Mutating a minibinder against a bacterial transcriptional repressor

The target is a transcriptional repressor from Bacteria candidate phyla.

Target sequence: MQTTLLKERLKAHGMSITKPRTRIFEYFLMAERPVTIQELVAENNTIHYATIYRTIHSLMQAGVIQQVPIGFTYTYELSDVFKPHHHHVTCEVCHKSMIVHSRDIENLMHRVTIQAGMQPTRHHFEAYGICQACVSE

Starting minibinder sequence: GIRRLEVDVVDKSGGKIKLEVVILDVPKDIAFDRAMFGLFDALEEQGIDPDDVDWDATVASLRRALQ

Folding the sequences together gives this model.
């Protein structure tokens, strides 16, 4: 089912399914957090690093994965097509915003909607707080 | 800003073609990733099959262009 959706997305963008594309996609399916290209290279060391870059580039163009800035580097994760929408946590003092990924939030929203007698379609969740830097001031 | 890089793309038979790679002006620790993605865009525009590219030689040229 996920592989069928992958093939449909690639075909919609004029791309074929290949072994590197499938292997990197499956890596992202198992990933519990966004990952760097350096991590991908280290954990997929039988794939030449240029092929990893080629594969990441094509998966981004097809909307299969998306780039997530964390600190002064970039990480990568599956797009909303394959995972639930991401939620933001924002500092009320400095207004810095963090994207959070939580299967528990997605499961809770799904469960609550069903308990209310509705078929889930979409949800929105935002959280606010004070970051550690701002708390210690 | 925009950064324009001149990269020698070396094929597996030793032939060379100069390609221009355009990237956003980004911090050095992510510039290589952006340049690699831009190189694949440039190859596609020129109809060059990435499987015909000598990647070690081509990446060496890319790194020199980034200095």
């Amino acid at each position: 089912m996920q592989t069928t959706l992958l093939k449909e997305r690639l075909k919609a963008h004029g791309m074929s399914i290949t072994k590197p594309r499938t292997r990197i996609f499956e890596y992202f399916l198992m990933a519990e957090r966004p990952v760097t290209i350096q991590e991908l290279v280290a954990e997929n060391n039988t794939i030449h690093y240029a092929t990893i870059y080629r594969t990441i580039h094509s998966l981004m163009q097809a909307g299969v994965i998306q780039q997530v800035p964390i600190g002064f580097t970039y990480t990568y994760e599956l797009s909303d097509v394959f995972k639930p929408h991401h939620h933001h946590v924002t500092c009320e003092v400095c207004h810095k915003s963090m994207i959070v990924h939580s299967r528990d939030i997605e499961n809770l929203m799904h469960r609550v909607t069903i308990q209310a007698g509705m078929q889930p379609t979409r949800h929105h969740f935002e959280a606010y707080g004070i970051c550690q830097a701002c708390v210690s001031e | 800003g925009i950064r324009r890089l001149e990269v020698d793309v070396v094929d597996k038979s030793g032939g060379k073609i100069k390609l221009e790679v355009v990237i956003l002006d980004v911090p050095k620790d992510i510039a290589f990733d952006r340049a690699m993605f831009g190189l694949f865009d440039a190859l596609e525009e020129q109809g060059i099959d990435p499987d015909d590219v000598d990647w070690d030689a081509t990446v060496a040229s890319l790194r020199r262009a980034l200095q």

All the structures and binding effects described here are computed predictions, and none has been measured.

The first variant combines D33E and F40E in the binder's first helix, and it ranks level with the starting design. D33 lies against target I37 and Y53 and hydrogen bonds to Y53; the longer glutamate keeps both neighbors but bonds to target Y76 instead. At position 40, the side chain leaves target Y53, stays on R54 and reaches H57. An acid beside that arginine may make up for the lost ring, though the two mutations cannot be judged separately. The starting design remains the incumbent, the best so far.

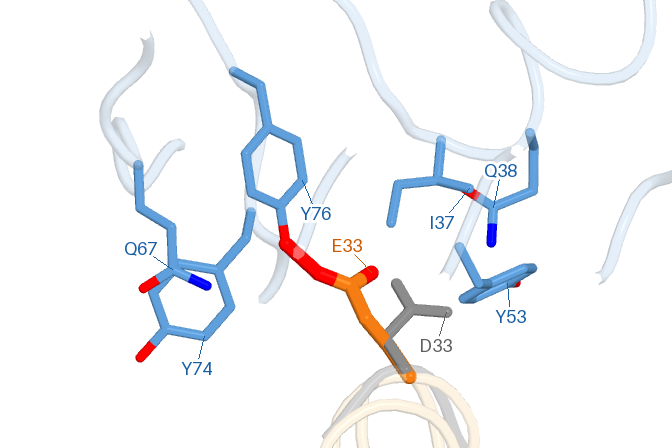
D33E near target I37, Y53 and Y76, with the old side chain in gray, the new one in orange and target residues in blue. The close-ups each come from a single predicted structure, whose polar contacts are dashed; only those that persist from model to model count as bonds in the text.

F37N, also in the first helix, ranks worse. The binder's phenylalanine rests on a largely hydrophobic patch of target I37, Y53, I56, H57 and M60, whereas the asparagine variant has no reliably predicted placement. A small polar amide is probably a poor cover for so broad a surface.

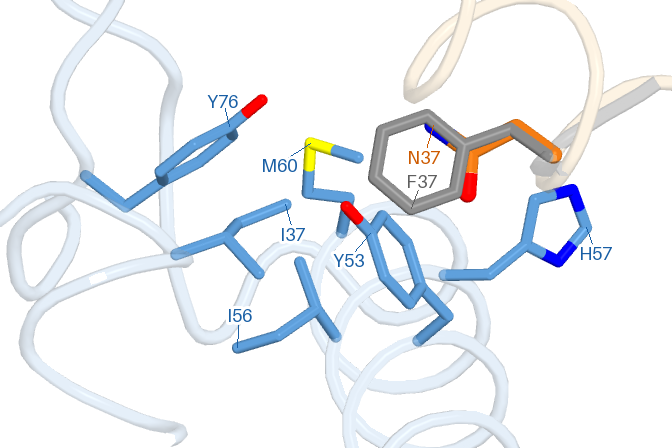
F37N, laid onto the earlier design's pose, with target I37, Y53, I56, H57, M60 and Y76.

In the second helix, V59T is favored by the calculation. Valine sits against target Y49, and threonine keeps that contact while adding a hydrogen bond to it. Binder D56 now bonds to Y49 too, although binder M36 loses touch with target A50. Threonine has nearly the shape of valine, so the gain plausibly comes from adding a hydroxyl without disturbing the fit. This variant becomes the incumbent.

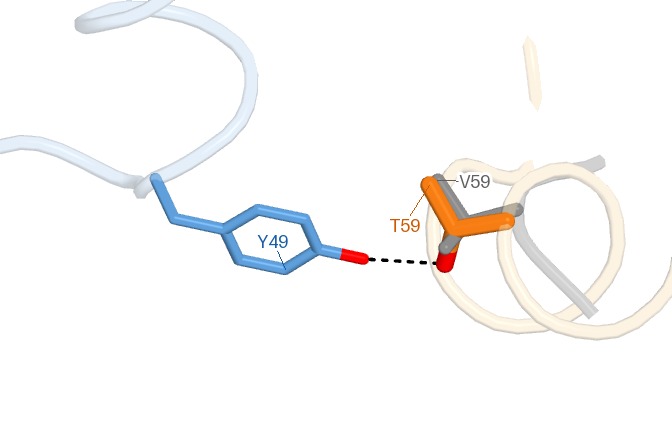
V59T beside target Y49.

Pairing D41Q in the first helix with D56E in the second gives a poorer predicted binder. D41 hydrogen bonds to target H57, while glutamine only grazes H57 and Q61. At position 56, glutamate trades the bond to target Y49 for one to H48. The shorter aspartates may suit these distances better, but either mutation could be responsible.

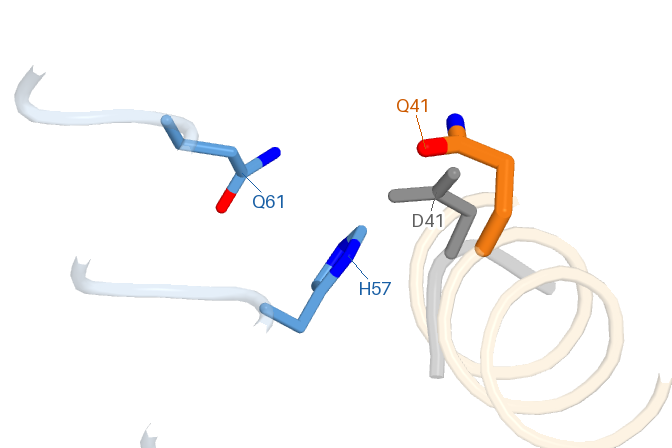
D41Q with target H57 and Q61.

P50N, in the loop between the binder's helices, ranks lower. Proline and asparagine both lie against target R54, so the contacts do not explain the drop. One possibility is that proline's ring holds the loop in a useful shape.

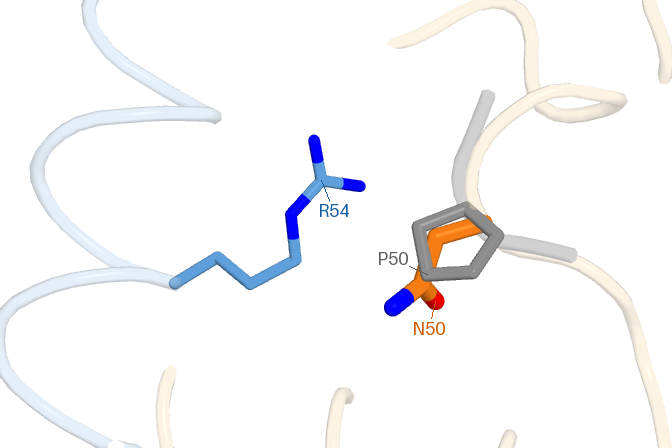
P50N next to target R54.

The predicted effect of F32E, in the first helix, is strongly negative. F32 leans on the ring of target Y53, and with glutamate the complex can no longer be modelled with confidence. A flexible, charged side chain is probably a poor replacement for a nonpolar ring against this tyrosine.

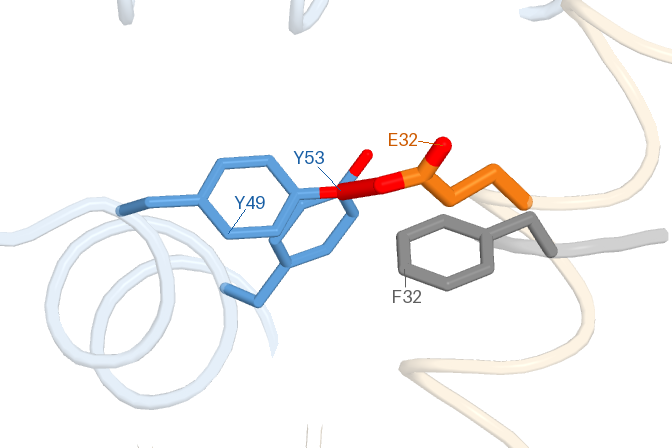
F32E with target Y49 and Y53.

Near the start of the same helix, I30A ranks higher. Alanine touches target Y74 just as isoleucine does, and the differences appear nearby: binder P27 settles on target F72, and binder D33 gains a hydrogen bond to target Y76 while leaving target I37. Removing a bulky, branched side chain may let this end of the helix seat more comfortably. The incumbent now carries V59T and I30A.

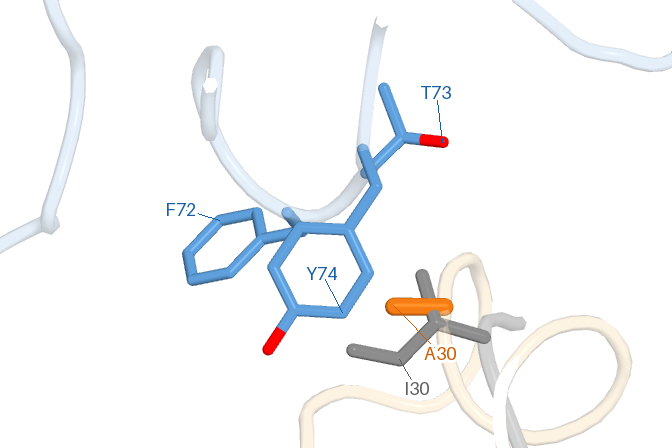
I30A with target F72, T73 and Y74.

M36Q, midway along the first helix, is heavily disfavored by the calculation. Methionine lies against target Y53, but the glutamine variant yields no trustworthy binding arrangement. Since the two side chains are similar in length, the likely problem is a polar amide in a place that suits a greasy thioether.

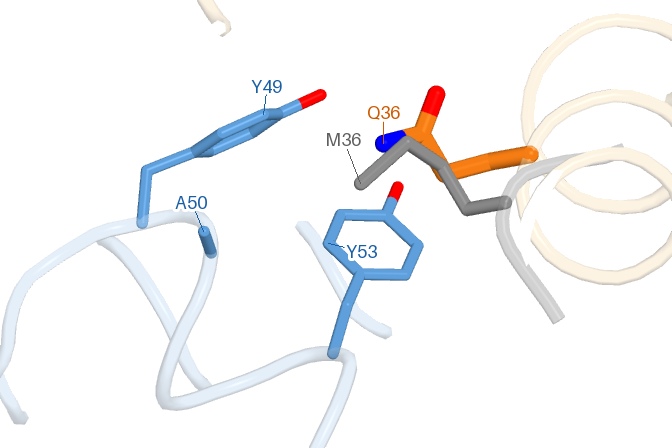
M36Q with target Y49, A50 and Y53.

D33R ranks far worse than the incumbent. The aspartate hydrogen bonds to both target Y53 and Y76; arginine lies along target I37, Y53 and Y74 and makes neither bond. Binder A30 and R34 also come off Y74, and binder F37 off target I37. New contacts from binder M36 to target A50 and binder D56 to target H48 evidently do not compensate. The long cation seems both to remove an acceptor for the tyrosine hydroxyls and to displace its neighbors.

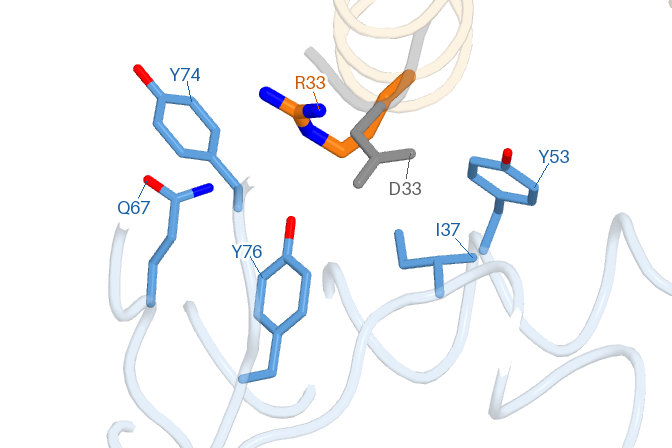
D33R among target I37, Y53, Y74 and Y76.

The loop mutation D51E leaves the ranking essentially unchanged. D51 forms a salt bridge with target R54, whereas glutamate only brushes that arginine, and binder R34 slips off target Y74. The exact geometry of the bridge may matter little while a negative charge stays nearby. The incumbent keeps D51.

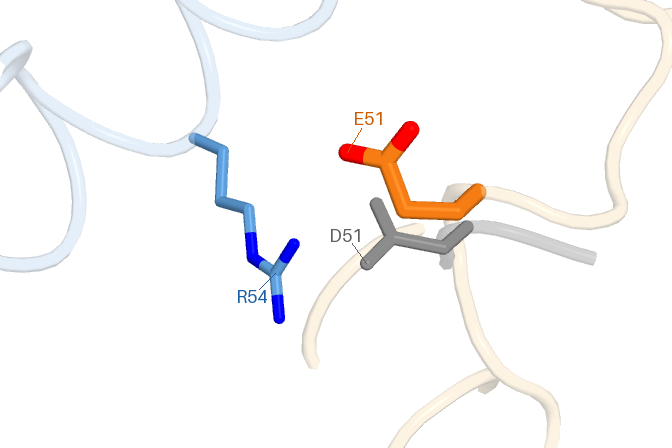
D51E beside target R54.

Together, F32Y and D33G make a poorer predicted binder. Tyrosine at 32 stays against target Y53, as phenylalanine does. Glycine at 33 gives up the hydrogen bonds to target Y53 and Y76 and hardly reaches Y53 at all, and binder R34 loses target Y74. The missing bonds and glycine's tendency to loosen helices are plausible causes, but the new hydroxyl at 32 may also contribute.

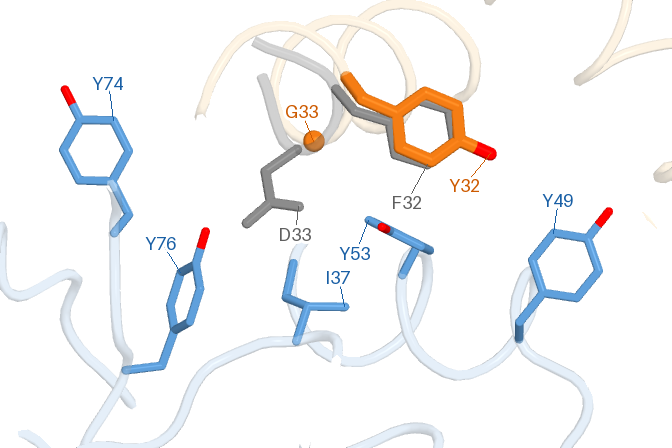
D33G and F32Y with target Y49, Y53, Y74 and Y76.

F32H ranks lower. Histidine keeps the contact with target Y53, extends to Y49 and hydrogen bonds to both, while binder D56 loses its own bond to Y49. Extra hydrogen bonds need not improve predicted binding, because polar groups must shed water to form them and may displace existing partners. As with glutamate, the result suggests that this position prefers a nonpolar ring.

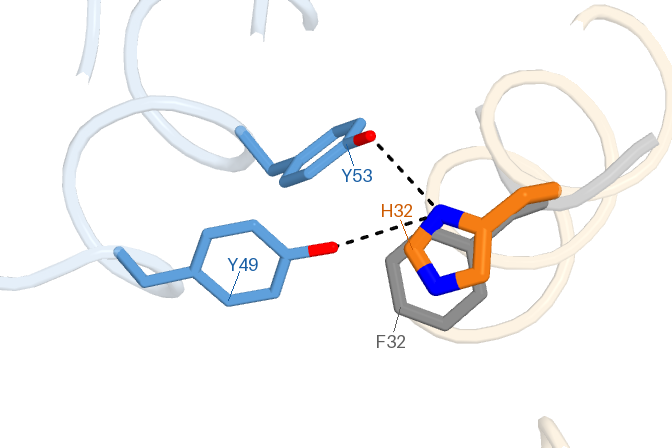
F32H with target Y49 and Y53.

With F37K, the predicted effect is negative and large. In the incumbent, F37 touches target I37, Y53, I56, H57, M60 and Y76; with lysine, the binder's position becomes uncertain. Lysine has a hydrocarbon stem, but it lacks a flat face and would probably bury a charge in this patch.

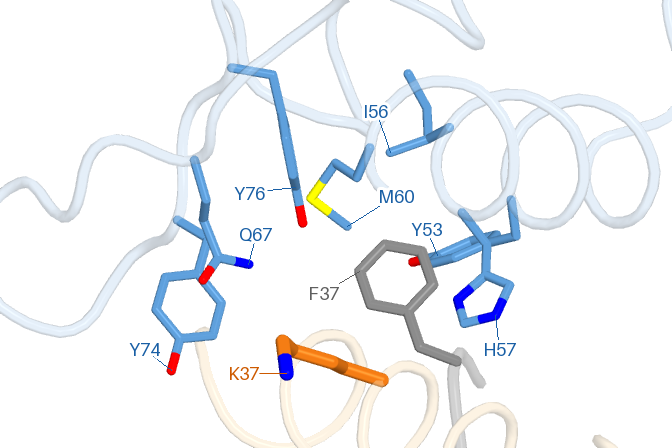
F37K with target Y53, I56, H57, M60 and Y76.

The calculation strongly disfavors D33Y. The aspartate's bonds to target Y53 and Y76 give way to a model too uncertain to read contacts from. Although the surroundings are aromatic, a further ring may simply not fit, and it removes the carboxylate that the two tyrosines share.

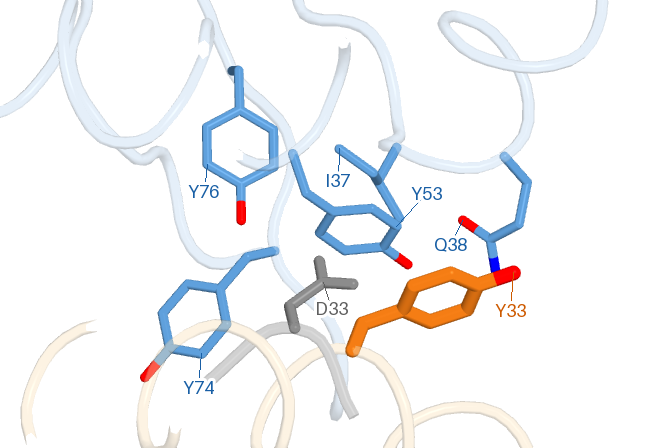
D33Y with target I37, Y53, Y74 and Y76.

A30N ranks about the same as the incumbent. Asparagine stays on target Y74, and binder K28 gains contacts with target F72 and Y74 and a hydrogen bond to the backbone of G71. In exchange, binder P27 leaves F72, binder R34 leaves Y74, and binder D33 loses its bond to target Y76. These shifts appear to cancel, suggesting that position 30 accepts a modest polar side chain. Alanine is retained.

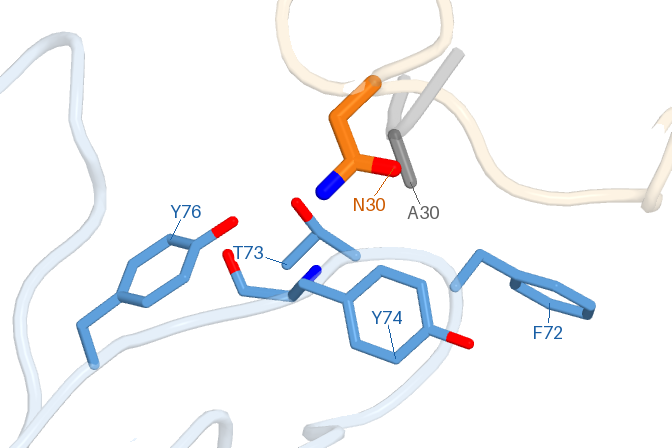
A30N with target F72, T73, Y74 and Y76.

Combining F32Y with F37D gives a much poorer predicted binder. Both phenylalanines normally touch target Y53, with F37 also covering the patch around target I56 and M60, and the variant has no dependable modelled complex. An acid on that patch is the likelier culprit, given the results for asparagine and lysine, but F32Y is not tested alone.

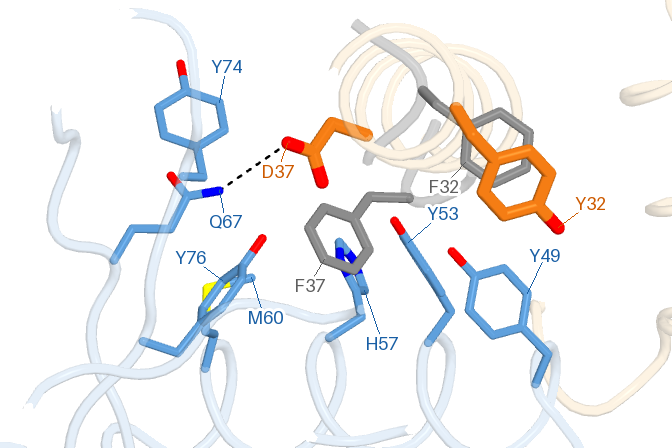
F37D and F32Y with target Y49, Y53, H57, M60 and Y76.

D29S and R34M, both early in the first helix, together rank better. D29 rests on target T73, whereas serine hydrogen bonds to the backbone of target F72. Methionine at 34 gives up arginine's hydrogen bond to target Q67 but keeps the contact with Y74. A small hydroxyl may suit the exposed backbone, and an uncharged chain the tyrosine ring, though neither can be credited separately. Both mutations join V59T and I30A in the incumbent.

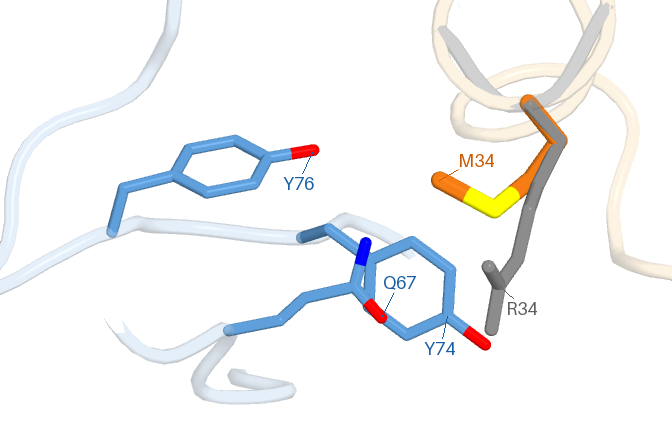
R34M with target Q67, Y74 and Y76.

The variant carrying F40A and D51T ranks far lower. F40 spans target Y53 and R54, while alanine touches only H57. In the loop, threonine loses the salt bridge to R54 and finds no lasting partner. Binder M36, D41 and W55 pick up contacts with target A50, H57 and R54, respectively, without rescuing the result. Earlier variants tolerate glutamate at either position, so the trouble may be that R54 is now left without either a ring or an acid from these sites.

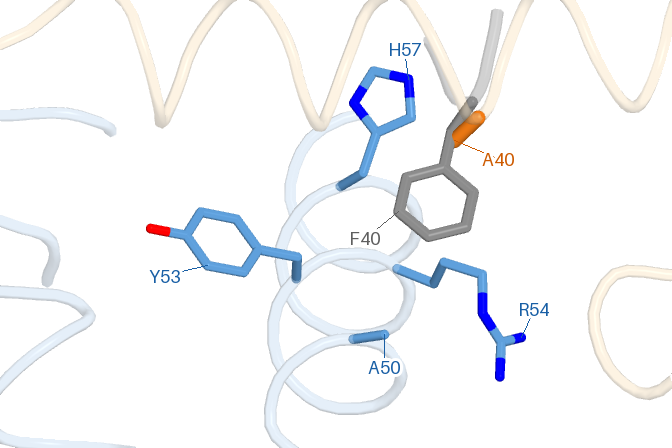
F40A with target A50, Y53, R54 and H57.

F32W with P50G is disfavored by the calculation. Tryptophan keeps the contact with target Y53, glycine in the loop has only a marginal contact with target R54, and binder F40 gains one with target H57. A more flexible loop would fit the earlier P50N result, but the larger ring at 32 could carry a cost too.

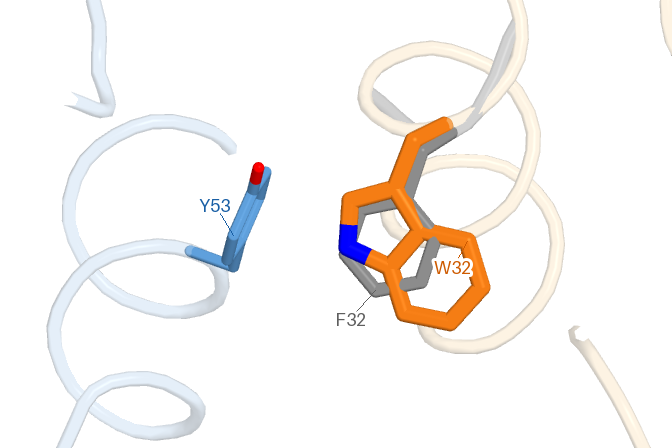
F32W against target Y53.

The best design overall carries D29S, I30A, R34M and V59T. It ranks far better than the starting design, and its interface is predicted with confidence.

Final sequence: GIRRLEVDVVDKSGGKIKLEVVILDVPKSAAFDMAMFGLFDALEEQGIDPDDVDWDATTASLRRALQ

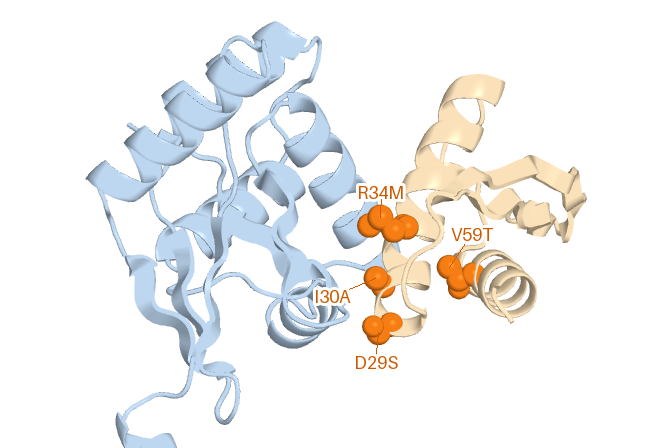
The whole final complex, with the target in pale blue, the binder in pale orange and the side chains that differ from the start as orange spheres.

Against this target, the predictions favor a nonpolar core in the binder's first helix. F37 covers the patch around target I56 and M60, while F32 and M36 flank target Y53. Polar or charged replacements at these three positions all rank lower, and the other rings tried at 32 bring no predicted benefit. Position 33 favors an acid that can hydrogen bond to target Y53 or Y76, with arginine and tyrosine the clearest things to avoid.

Near target F72 and Y74, the calculation prefers alanine or asparagine to isoleucine at binder position 30, and favors serine at 29 and methionine at 34 as a pair. At the other end, target Y49 is best served by threonine at binder position 59, supported by D56, and the binder's D41 supplies a bond to target H57. Around target R54, the predictions favor keeping the binder's loop proline at 50, an acid at 51 and phenylalanine at 40, where glutamate is tolerated in combination with D33E. They weigh against cutting back both 40 and 51 to small neutral side chains.